# Fitting an antibody to the strand surface of Yaf9

How can an antibody grip a surface where charged and oily side chains lie side by side? This site on Yaf9, the AF-9 homolog of Schizosaccharomyces pombe, consists mostly of strands and loops. A binder must cover its nonpolar patches while offering partners to the polar groups it takes out of water.

The structures and outcomes here are all computed, so each change in binding is a prediction rather than a measurement.

Target sequence: MAPNTRVSKCQISRPILVGNDAKPLTKEEKEKAPTDHTHTWRIFVEGVDGEDISKWVRKVVFKLHDTYNNPTRTIESPPFEVIETGWGEFDIMVRIFFAPEAHEKALTFYHHLKLHPYGPRMEEMKASGGLVESVQYEEIVFNEPFEYTYKLLSQNPIGDGHGLAVESEPDHPFSQQLEQDEADKLDFAIQEVKKTIEMYKQQVQSLQGQKSSTPVE

Starting antibody Fv: VH: QVQLVQSGAEVKKPGASVKVSCKASGYTFTSYYMNWVRQAPGQGLEWIGVINPSRGSTWLDQKFKDRVTITVDKSTSTAYMELSSLRSEDTAVYYCARSGYTIRVGSGDYFDYWGQGTLVTVSS VL: EIVLTQSPATLSLSPGERATLSCRASQSVEYSGYSYMNWFQQKPGQPPKLLIHDASNRATGVPSRFSGSGSGTDFTLTISSLEPEDFAVYFCQQYSDWPYTFGGGTKVEIK

Computed backbone of the complex, before any changes:
């Protein structure tokens, strides 16, 4: 008989990234896309530092703009992502579902899809050929989980084992340990984004080098 | 004690804009979604949209998308809703309402605390 | 968007009587044993007050005479024995899909 009780005075956190990347369509891609589309983009939910979140995430639902065919996209296995083309920026609702055995209601995030360079890094994004990222680090909290979820998460700690918290008050979603862990994970997520940007910059430089070496007549 | 206190009643002419405030106290403002809901006289309730106060991310019902802006000021724990290009049909009581934790699994997204409401009257 | 149809529009009853209010959703609001349906009470000049969340769970401070039931598309709010303070408008609200929507309301008035 499986345990059917919540673990009292226990909070466990797990980091995730919720966000999108985008780039302008190449000429070849535009020929395969609808006429008015200008960008390809990817909305996603993923773990930090390659963490496999499918151990506790059963599915993710992305609700796109109503103009997309089948705008409610259900992704039941990793990678939890949707890749599309489009022309406009809009809000995407992201809903994360857990295993039925967890007996937890889904968790909802709202994400504004970014296609165009923006914010403090706008000039960097323009220089990269319009490569755009809009990614948020989130520290999600399981409050007094059922024993199923408690055992699953306890057997799969993140990093140095700081995946467990002892603070149980509902209006304080973070403990001091969670706050320190969140700060560390933000730094880590920033490094991952920087690695991705550097990879794309090298791809752009390689393509520009190829153009420069081609005789112009 | 959780409280949501809204700004006072407004009378506006068609084509004007209105900005309603909602000051939160008694809880961690950035940890819960904040919603705006309106009720025209003799009518039902109509959800306008939601904001994550920590991230500033929003979702707005398409019926309002080009006329509504929802924002927060984290330093004062205050949410704002601005509705532009006012029409007589916008005459309503506008409510702010707190809903679920933004990052807490299992909290549910139901409106547990409401502001007192702000009557906006649009008359020509 | 999900349309919520409440019936009856008006329910005229006396104190001590049982009130039964219905809400029907145009599509299911259920996932994994949870129904994403809430009930609110609203008195004149006041904001709505949460009574029932997730179909059957009483909100804090709500008297036991209020109960919610139902699943899928059909939901019921029951007031087992009406008190004078229960004469108000009641409406259902779903948060299964966006936009979140409210029913048109059932007015419970004194006969």
């Amino acid at each position: 008989m499986a345990p059917n009780t919540r673990v009292s005075k226990c909070q466990i956190s797990r980091p995730i990234l919720v966000g999108n990347d985008a780039k302008p369509l190449t000429k070849e891609e535009k020929e395969k896309a609808p006429t008015d589309h200008t960008h390809t983009w990817r909305i996603f939910v993923e773990g930090v530092d390659g963490e496999d979140i499918s151990k506790w995430v059963r599915k993710v639902v992305f609700k796109l703009h109503d103009t997309y065919n089948n705008p409610t996209r259900t992704i039941e296995s990793p990678p939890f992502e949707v890749i599309e083309t489009g022309w406009g920026e809009f809000d995407i609702m992201v809903r994360i579902f857990f295993a039925p055995e967890a007996h937890e209601k889904a968790l909802t995030f709202y994400h504004h899809l970014k296609l165009h360079p923006y914010g403090p890094r706008m000039e960097e994004m323009k220089a990269s050929g319009g490569l755009v990222e809009s990614v948020q680090y989130e520290e999600i909290v399981f409050n007094e989980p059922f024993e199923y979820t408690y055992k699953l998460l306890s057997q799969n700690p993140i990093g140095d084992g700081h995946g467990l918290a002892v603070e149980s008050e509902p209006d304080h979603p973070f403990s001091q340990q969670l706050e320190q862990d969140e700060a560390d994970k933000l730094d880590f997520a920033i490094q991952e984004v920087k690695k991705t940007i550097e990879m794309y910059k090298q791809q752009v430089q390689s393509l520009q080098g190829q153009k420069s070496s081609t005789p112009v007549e | 004690q959780v409280q949501l206190v809204q700004s006072g009643a407004e009378v506006k002419k068609p084509g004007a804009s209105v900005k309603v405030s909602c000051k939160a106290s008694g809880y961690t403002f950035t940890s819960y979604y904040m919603n705006w809901v309106r009720q025209a006289p003799g009518q039902g309730l109509e959800w306008i949209g939601v904001i994550n106060p920590s991230r500033g991310s929003t979702w707005l019902d398409q019926k309002f998308k080009d006329r509504v802006t929802i924002t927060v000021d984290k330093s004062t724990s205050t949410a704002y809703m601005e509705l532009s290009s006012l029409r007589s049909e916008d005459t309503a009581v506008y409510y702010c309402a707190r809903s679920g934790y933004t990052i807490r699994v299992g909290s549910g997204d139901y409106f547990d605390y409401w502001g007192q409401g702000t009557l906006v009257t649009v008359s020509s | 968007e999900i349309v919520l149809t409440q019936s009856p529009a008006t329910l005229s009853l006396s104190p001590g009587e049982r009130a039964t209010l219905s809400c029907r959703a145009s599509q299911s609001v259920e996932y994994s044993g949870y129904s994403y349906m809430n009930w609110f009470q609203q008195k004149p000049g006041q904001p709505p007050k949460l009574l029932i969340h997730d179909a059957s769970n009483r909100a804090t401070g709500v008297p036991s005479r209020f109960s919610g039931s139902g699943s899928g598309t059909d939901f019921t709010l029951t007031i087992s024995s009406l008190e004078p303070e229960d004469f108000a408008v009641y409406f259902c609200q779903q948060y299964s899909d966006w936009p979140y929507t409210f029913g048109g309301g059932t007015k419970v008035e004194i006969k």

Numbering runs sequentially along each chain and follows no antibody scheme. Each variant is compared with the parent sequence, the best design so far.

## 1. Heavy F111M

Heavy Phe111, in CDR-H3, has no lasting contact with the target. What does a swap to methionine do?

Predicted affinity falls, and the swap is dropped. Met111 is also out of contact. Heavy Thr28 and Thr30 gain hydrogen bonds to target Glu179, while light Tyr100 loses its bond to target Arg95. The effect is probably indirect and may depend on the surrounding loop.

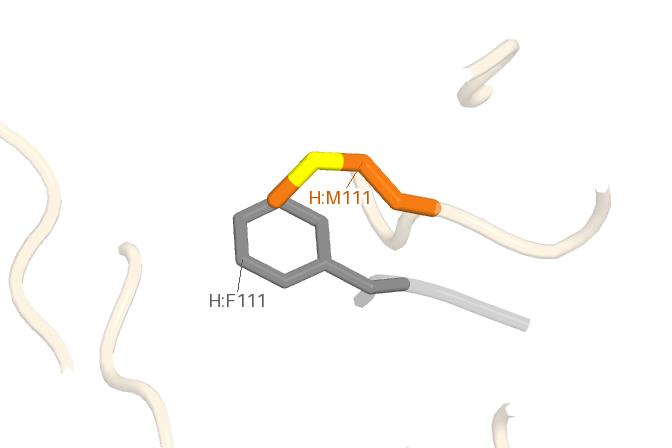
Heavy F111M, with the old side chain gray and the new one orange; target residues, otherwise blue, are too distant to appear. These views use one predicted model apiece and draw its polar contacts as dashes; the discussion ignores those that don't recur across predictions.

## 2. Heavy T102V, I103Q and V105T

Heavy Thr102 grazes target residues 107–109, Ile103 rests against target Glu139 and Phe174, and Val105 nestles among target Phe98, Glu104, Val141 and Phe142. What follows when the first becomes nonpolar and the others polar?

The variant is predicted to weaken binding and is set aside. Val102 makes no stable contact, Gln103 hydrogen-bonds to target Glu138 but leaves Phe174, and Thr105 adds hydrogen bonds to target Glu104, Val141 and Asn143. These bonds may not repay the cost of burying polar groups, though no swap is tested separately.

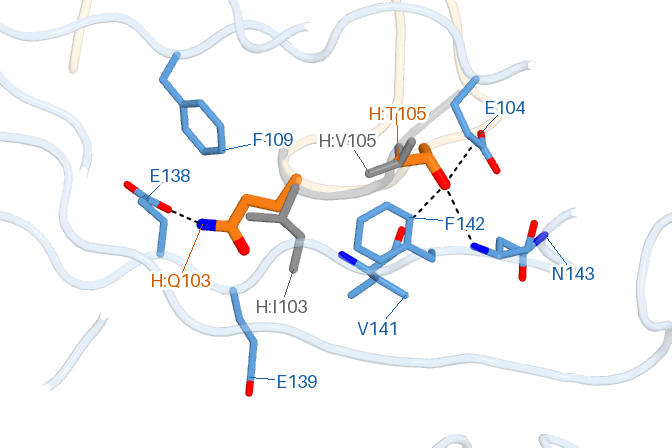
Heavy V105T and I103Q near target Glu104, Glu138, Val141, Phe142 and Asn143.

## 3. Heavy Q62R and R104T

Heavy framework residue Gln62 has no regular partner, while heavy Arg104 lies against target Asn143 and hydrogen-bonds to it. How does swapping both turn out?

The pair is expected to enhance affinity, and this variant becomes the parent sequence. The pose shifts, Arg62 forms a salt bridge with target Asp66, and Thr104 settles against target Val141, which heavy Val105 no longer packs against. The new charge pair, the smaller loop residue or both could be responsible.

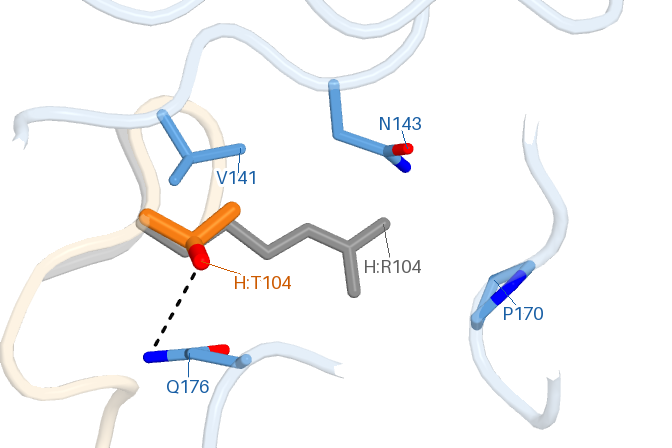
Heavy R104T with target Val141, Asn143, Pro170 and Gln176.

## 4. Heavy S99G and G100E, light S32N

Heavy Ser99, heavy Gly100 and light Ser32 all lack persistent target contacts. Does replacing them matter?

Predicted affinity is about the same, so the parent sequence stays. Light Asn32 hydrogen-bonds to the backbone of target Phe98, heavy Glu100 brushes target Arg95, Thr108 and Tyr110, and Gly99 stays clear. Losses elsewhere, including the bond from light Tyr100 to target Arg95, may offset these additions.

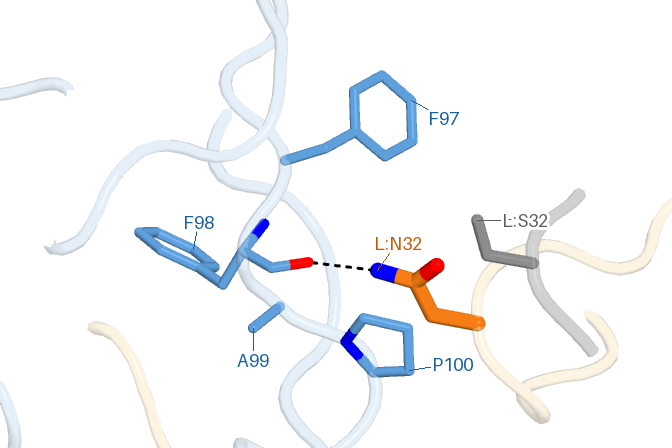
Light S32N beside target Phe97, Phe98, Ala99 and Pro100.

## 5. Heavy Y113V

Heavy Tyr113, at the end of CDR-H3, does not engage the target. What happens when valine replaces it?

The variant ranks about level and is not kept. Val113 has no target partner either, which suggests the ring matters little here. New hydrogen bonds from heavy Thr30 and Tyr32 to target Gln202 and Gln177 bring no evident benefit.

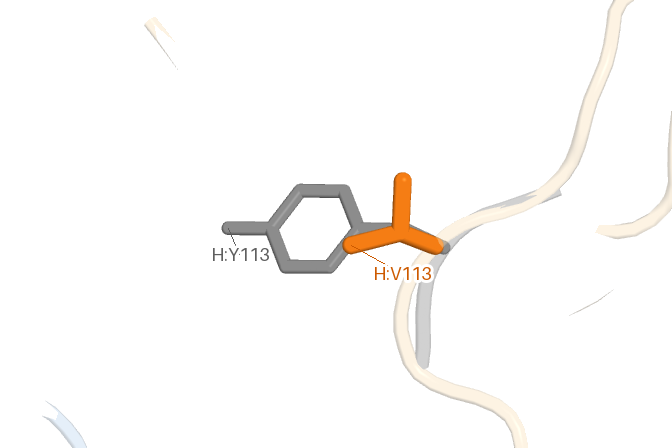
Heavy Y113V, with the old binder overlaid on the new pose and no target residue near enough to draw.

## 6. Heavy S99G, light S32N

Neither heavy Ser99 nor light Ser32 holds on to the target. How do their swaps fare with heavy Gly100 left in place?

Predicted binding hardly moves, and the parent sequence stands. Light Asn32 again bonds to the backbone of target Phe98, while light Trp98 loses its packing against target Lys63 and light Tyr100 its bond to target Arg95. This looks like an even trade.

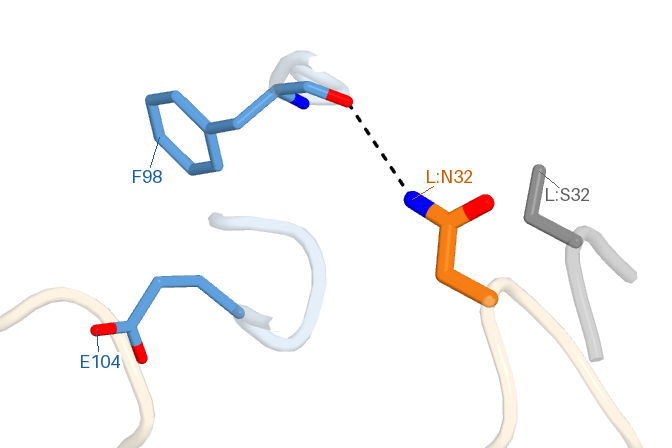
Light S32N with target Phe98 and Glu104.

## 7. Heavy F111M, light S32T

Heavy Phe111 and light Ser32 have no consistent target partners. What do methionine and threonine do together?

The result is a predicted loss, and neither swap is retained. Light Thr32 meets target Pro100, but the salt bridge from heavy Arg62 to target Asp66 disappears. F111M is a plausible cause given variant 1, although S32T may contribute.

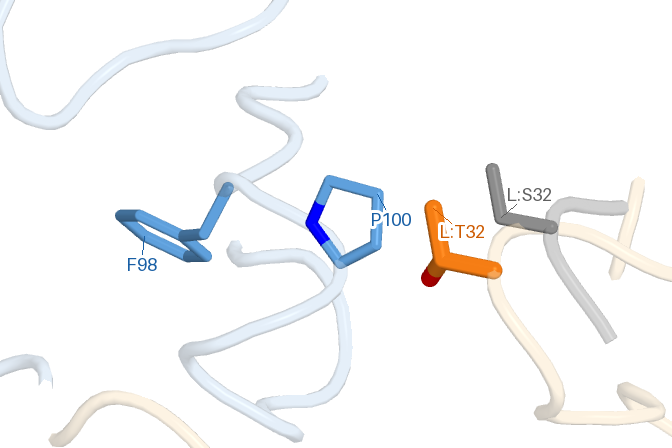
Light S32T near target Phe98 and Pro100.

## 8. Heavy G100E, G108D and D109Y, light S32N and G33D

Heavy Gly108 skims target Lys105, and heavy Asp109 skims target Tyr110. Heavy Gly100, light Ser32 and light Gly33 make no lasting contact. What comes of changing all five?

Predicted affinity rises slightly, and all five enter the parent sequence. Heavy Asp108 forms a salt bridge with target Lys105, which also gains a hydrogen bond from light Tyr95. Glu100 and Asn32 make only glancing contacts, and Tyr109 and Asp33 none that persist. Pairing the lysine is a reasonable explanation, but the credit belongs to the group.

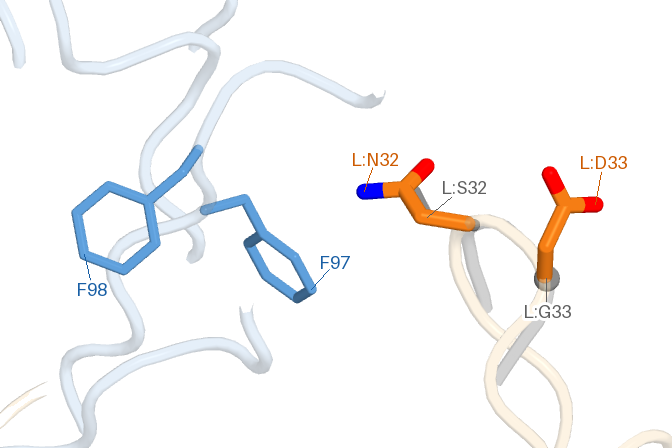
Light S32N and G33D with target Phe97 and Phe98.

## 9. Heavy R55W and T102W

Heavy Arg55, in CDR-H2, lies along target Gln136, bonds to the Tyr137 backbone and pairs with Glu138. Heavy Thr102 lightly touches target residues 107–109. What does tryptophan do at both positions?

The variant ranks far lower and is discarded. Trp55 still contacts target Gln136 and Glu138, but without the salt bridge or backbone bond. Trp102 presses on target Phe109 and Glu138, while light Trp98 loses its packing with target Met93 and Arg95. Crowding the glutamate with rings while removing its positive partner is probably costly.

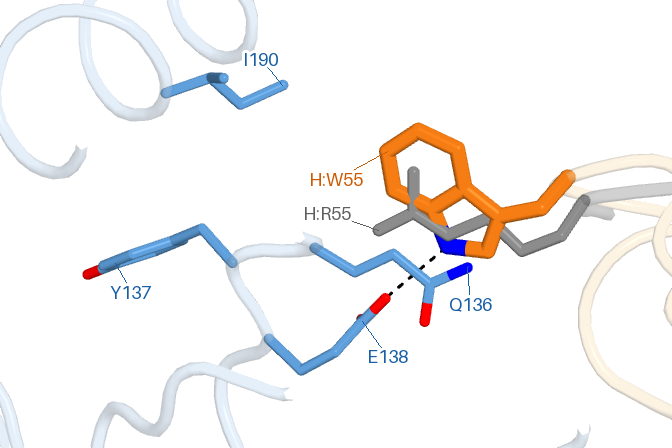
Heavy R55W with target Gln136, Tyr137, Glu138 and Ile190.

## 10. Heavy S99G, Y110G, F111M and Y113V

Of these CDR-H3 residues, only heavy Tyr110 touches the target, leaning on its Lys105. How does the loop respond to four smaller residues?

There is a slight predicted gain, and the variant becomes the parent sequence. None of the new residues keeps a target contact, so contacts do not explain the result. F111M, unfavorable earlier, may be better accommodated once its neighbors change.

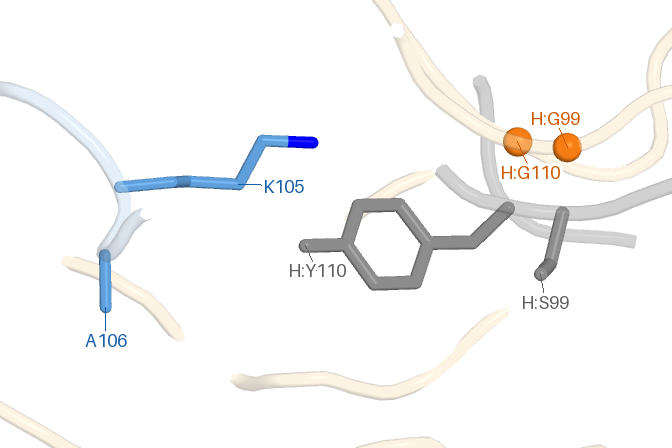
Heavy Y110G and S99G with target Lys105 and Ala106.

## 11. Heavy S54N

Heavy Ser54 sits in CDR-H2 without a target partner. Does the longer asparagine make a difference?

Expected affinity is essentially unchanged, and serine stays. Asn54 only just reaches target Glu182, probably too loosely to matter.

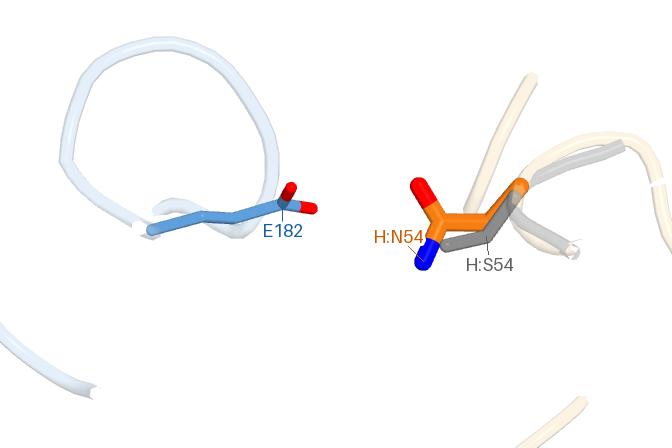
Heavy S54N beside target Glu182.

## 12. Heavy S57M and W59M, light Y31I

Heavy Ser57 touches target Tyr110 and bonds to its backbone, heavy Trp59 covers target Met93 and Tyr110, and light Tyr31 lies against target Lys59 and Phe97. What is the effect of nonaromatic, oily replacements?

They are expected to reduce affinity and are not adopted. Met57 spreads over target residues 110–112 without the hydrogen bond, Met59 contacts target residues 91–93 and Tyr110, and Ile31 keeps only target Phe97. Light Trp98 also stops packing with target Met93 and Arg95. Wider reach apparently cannot replace the rings and backbone bond, though each swap's share is unknown.

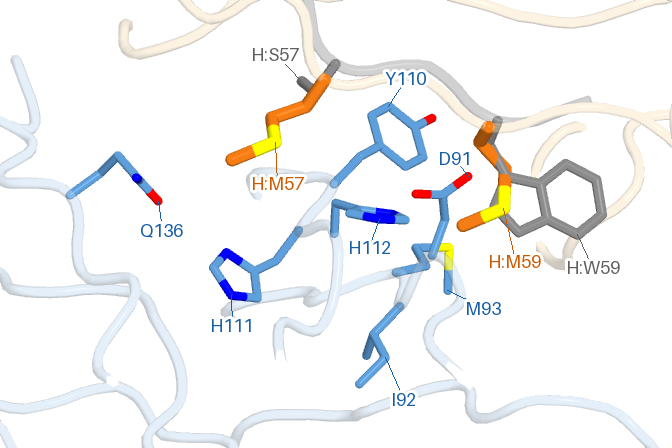
Heavy W59M and S57M among target Asp91, Ile92, Met93, Tyr110, His111 and His112.

## 13. Heavy T102W

Heavy Thr102 makes faint contact with target Leu107, Thr108 and Phe109. What does tryptophan do here alone?

The variant ranks about even, leaving the parent sequence in place. Trp102 again meets target Phe109 and Glu138, perhaps balanced by losses such as the bond from heavy Arg55 to target Tyr137. This points to R55W, or the combination, as the problem in variant 9, although the parent sequence has since changed.

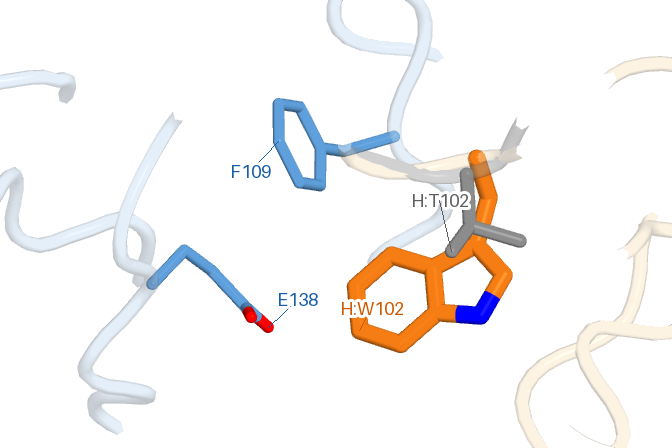
Heavy T102W with target Phe109 and Glu138.

## 14. Light N32Q

Light Asn32, in CDR-L1, now rests on target Pro100. What does an extra methylene group change?

Predicted binding holds steady, and asparagine remains. Gln32 rests on the same proline, so either amide seems to fit.

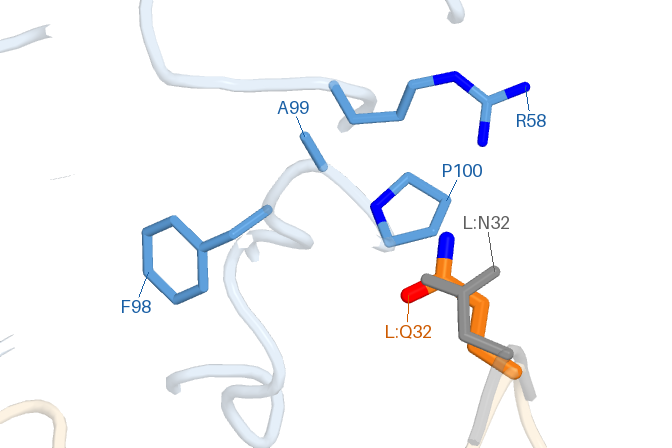
Light N32Q with target Arg58, Phe98, Ala99 and Pro100.

## The resulting design

Variant 10 is the best overall and ranks far higher than the start in predicted binding. It carries heavy Q62R, S99G, G100E, R104T, G108D, D109Y, Y110G, F111M and Y113V, plus light S32N and G33D.

Final sequence: VH: QVQLVQSGAEVKKPGASVKVSCKASGYTFTSYYMNWVRQAPGQGLEWIGVINPSRGSTWLDRKFKDRVTITVDKSTSTAYMELSSLRSEDTAVYYCARGEYTITVGSDYGMDVWGQGTLVTVSS VL: EIVLTQSPATLSLSPGERATLSCRASQSVEYNDYSYMNWFQQKPGQPPKLLIHDASNRATGVPSRFSGSGSGTDFTLTISSLEPEDFAVYFCQQYSDWPYTFGGGTKVEIK

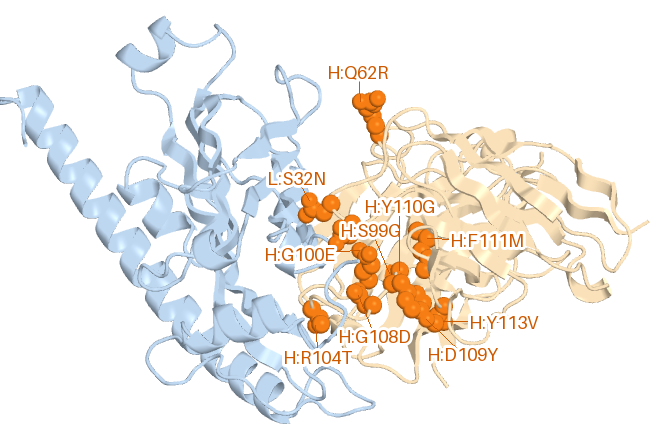
The whole final complex, with the target pale blue, the binder pale orange and side chains that differ from the start as orange spheres.

## What this target wants

The predictions favor aromatic cover for target Tyr110 and its neighbors from heavy Tyr33, heavy Trp59 and light Trp98, with a small hydrogen-bonding residue at heavy 57. They also favor nonpolar side chains at heavy 103 and 105, whose backbones pair with target Val141, and threonine between them.

The preferred design matches the surrounding charges. Heavy Arg55 pairs with target Glu138, heavy Arg62 with target Asp66, and light Asp97 with target Lys63. Heavy Glu100 and light Asp54 form salt bridges with target Lys105, which heavy Asp108 now holds through a backbone hydrogen bond.

The changes to avoid, judged from grouped swaps, are polar residues at heavy 103 and 105, tryptophan in place of heavy Arg55, and aliphatic replacements at heavy 57, heavy 59 and light 31. Heavy F111M is disfavored alone but tolerated alongside other loop changes. Added contacts at the rim seldom raise predicted affinity by themselves, so the predictions favor preserving the central packing and charge pairs first.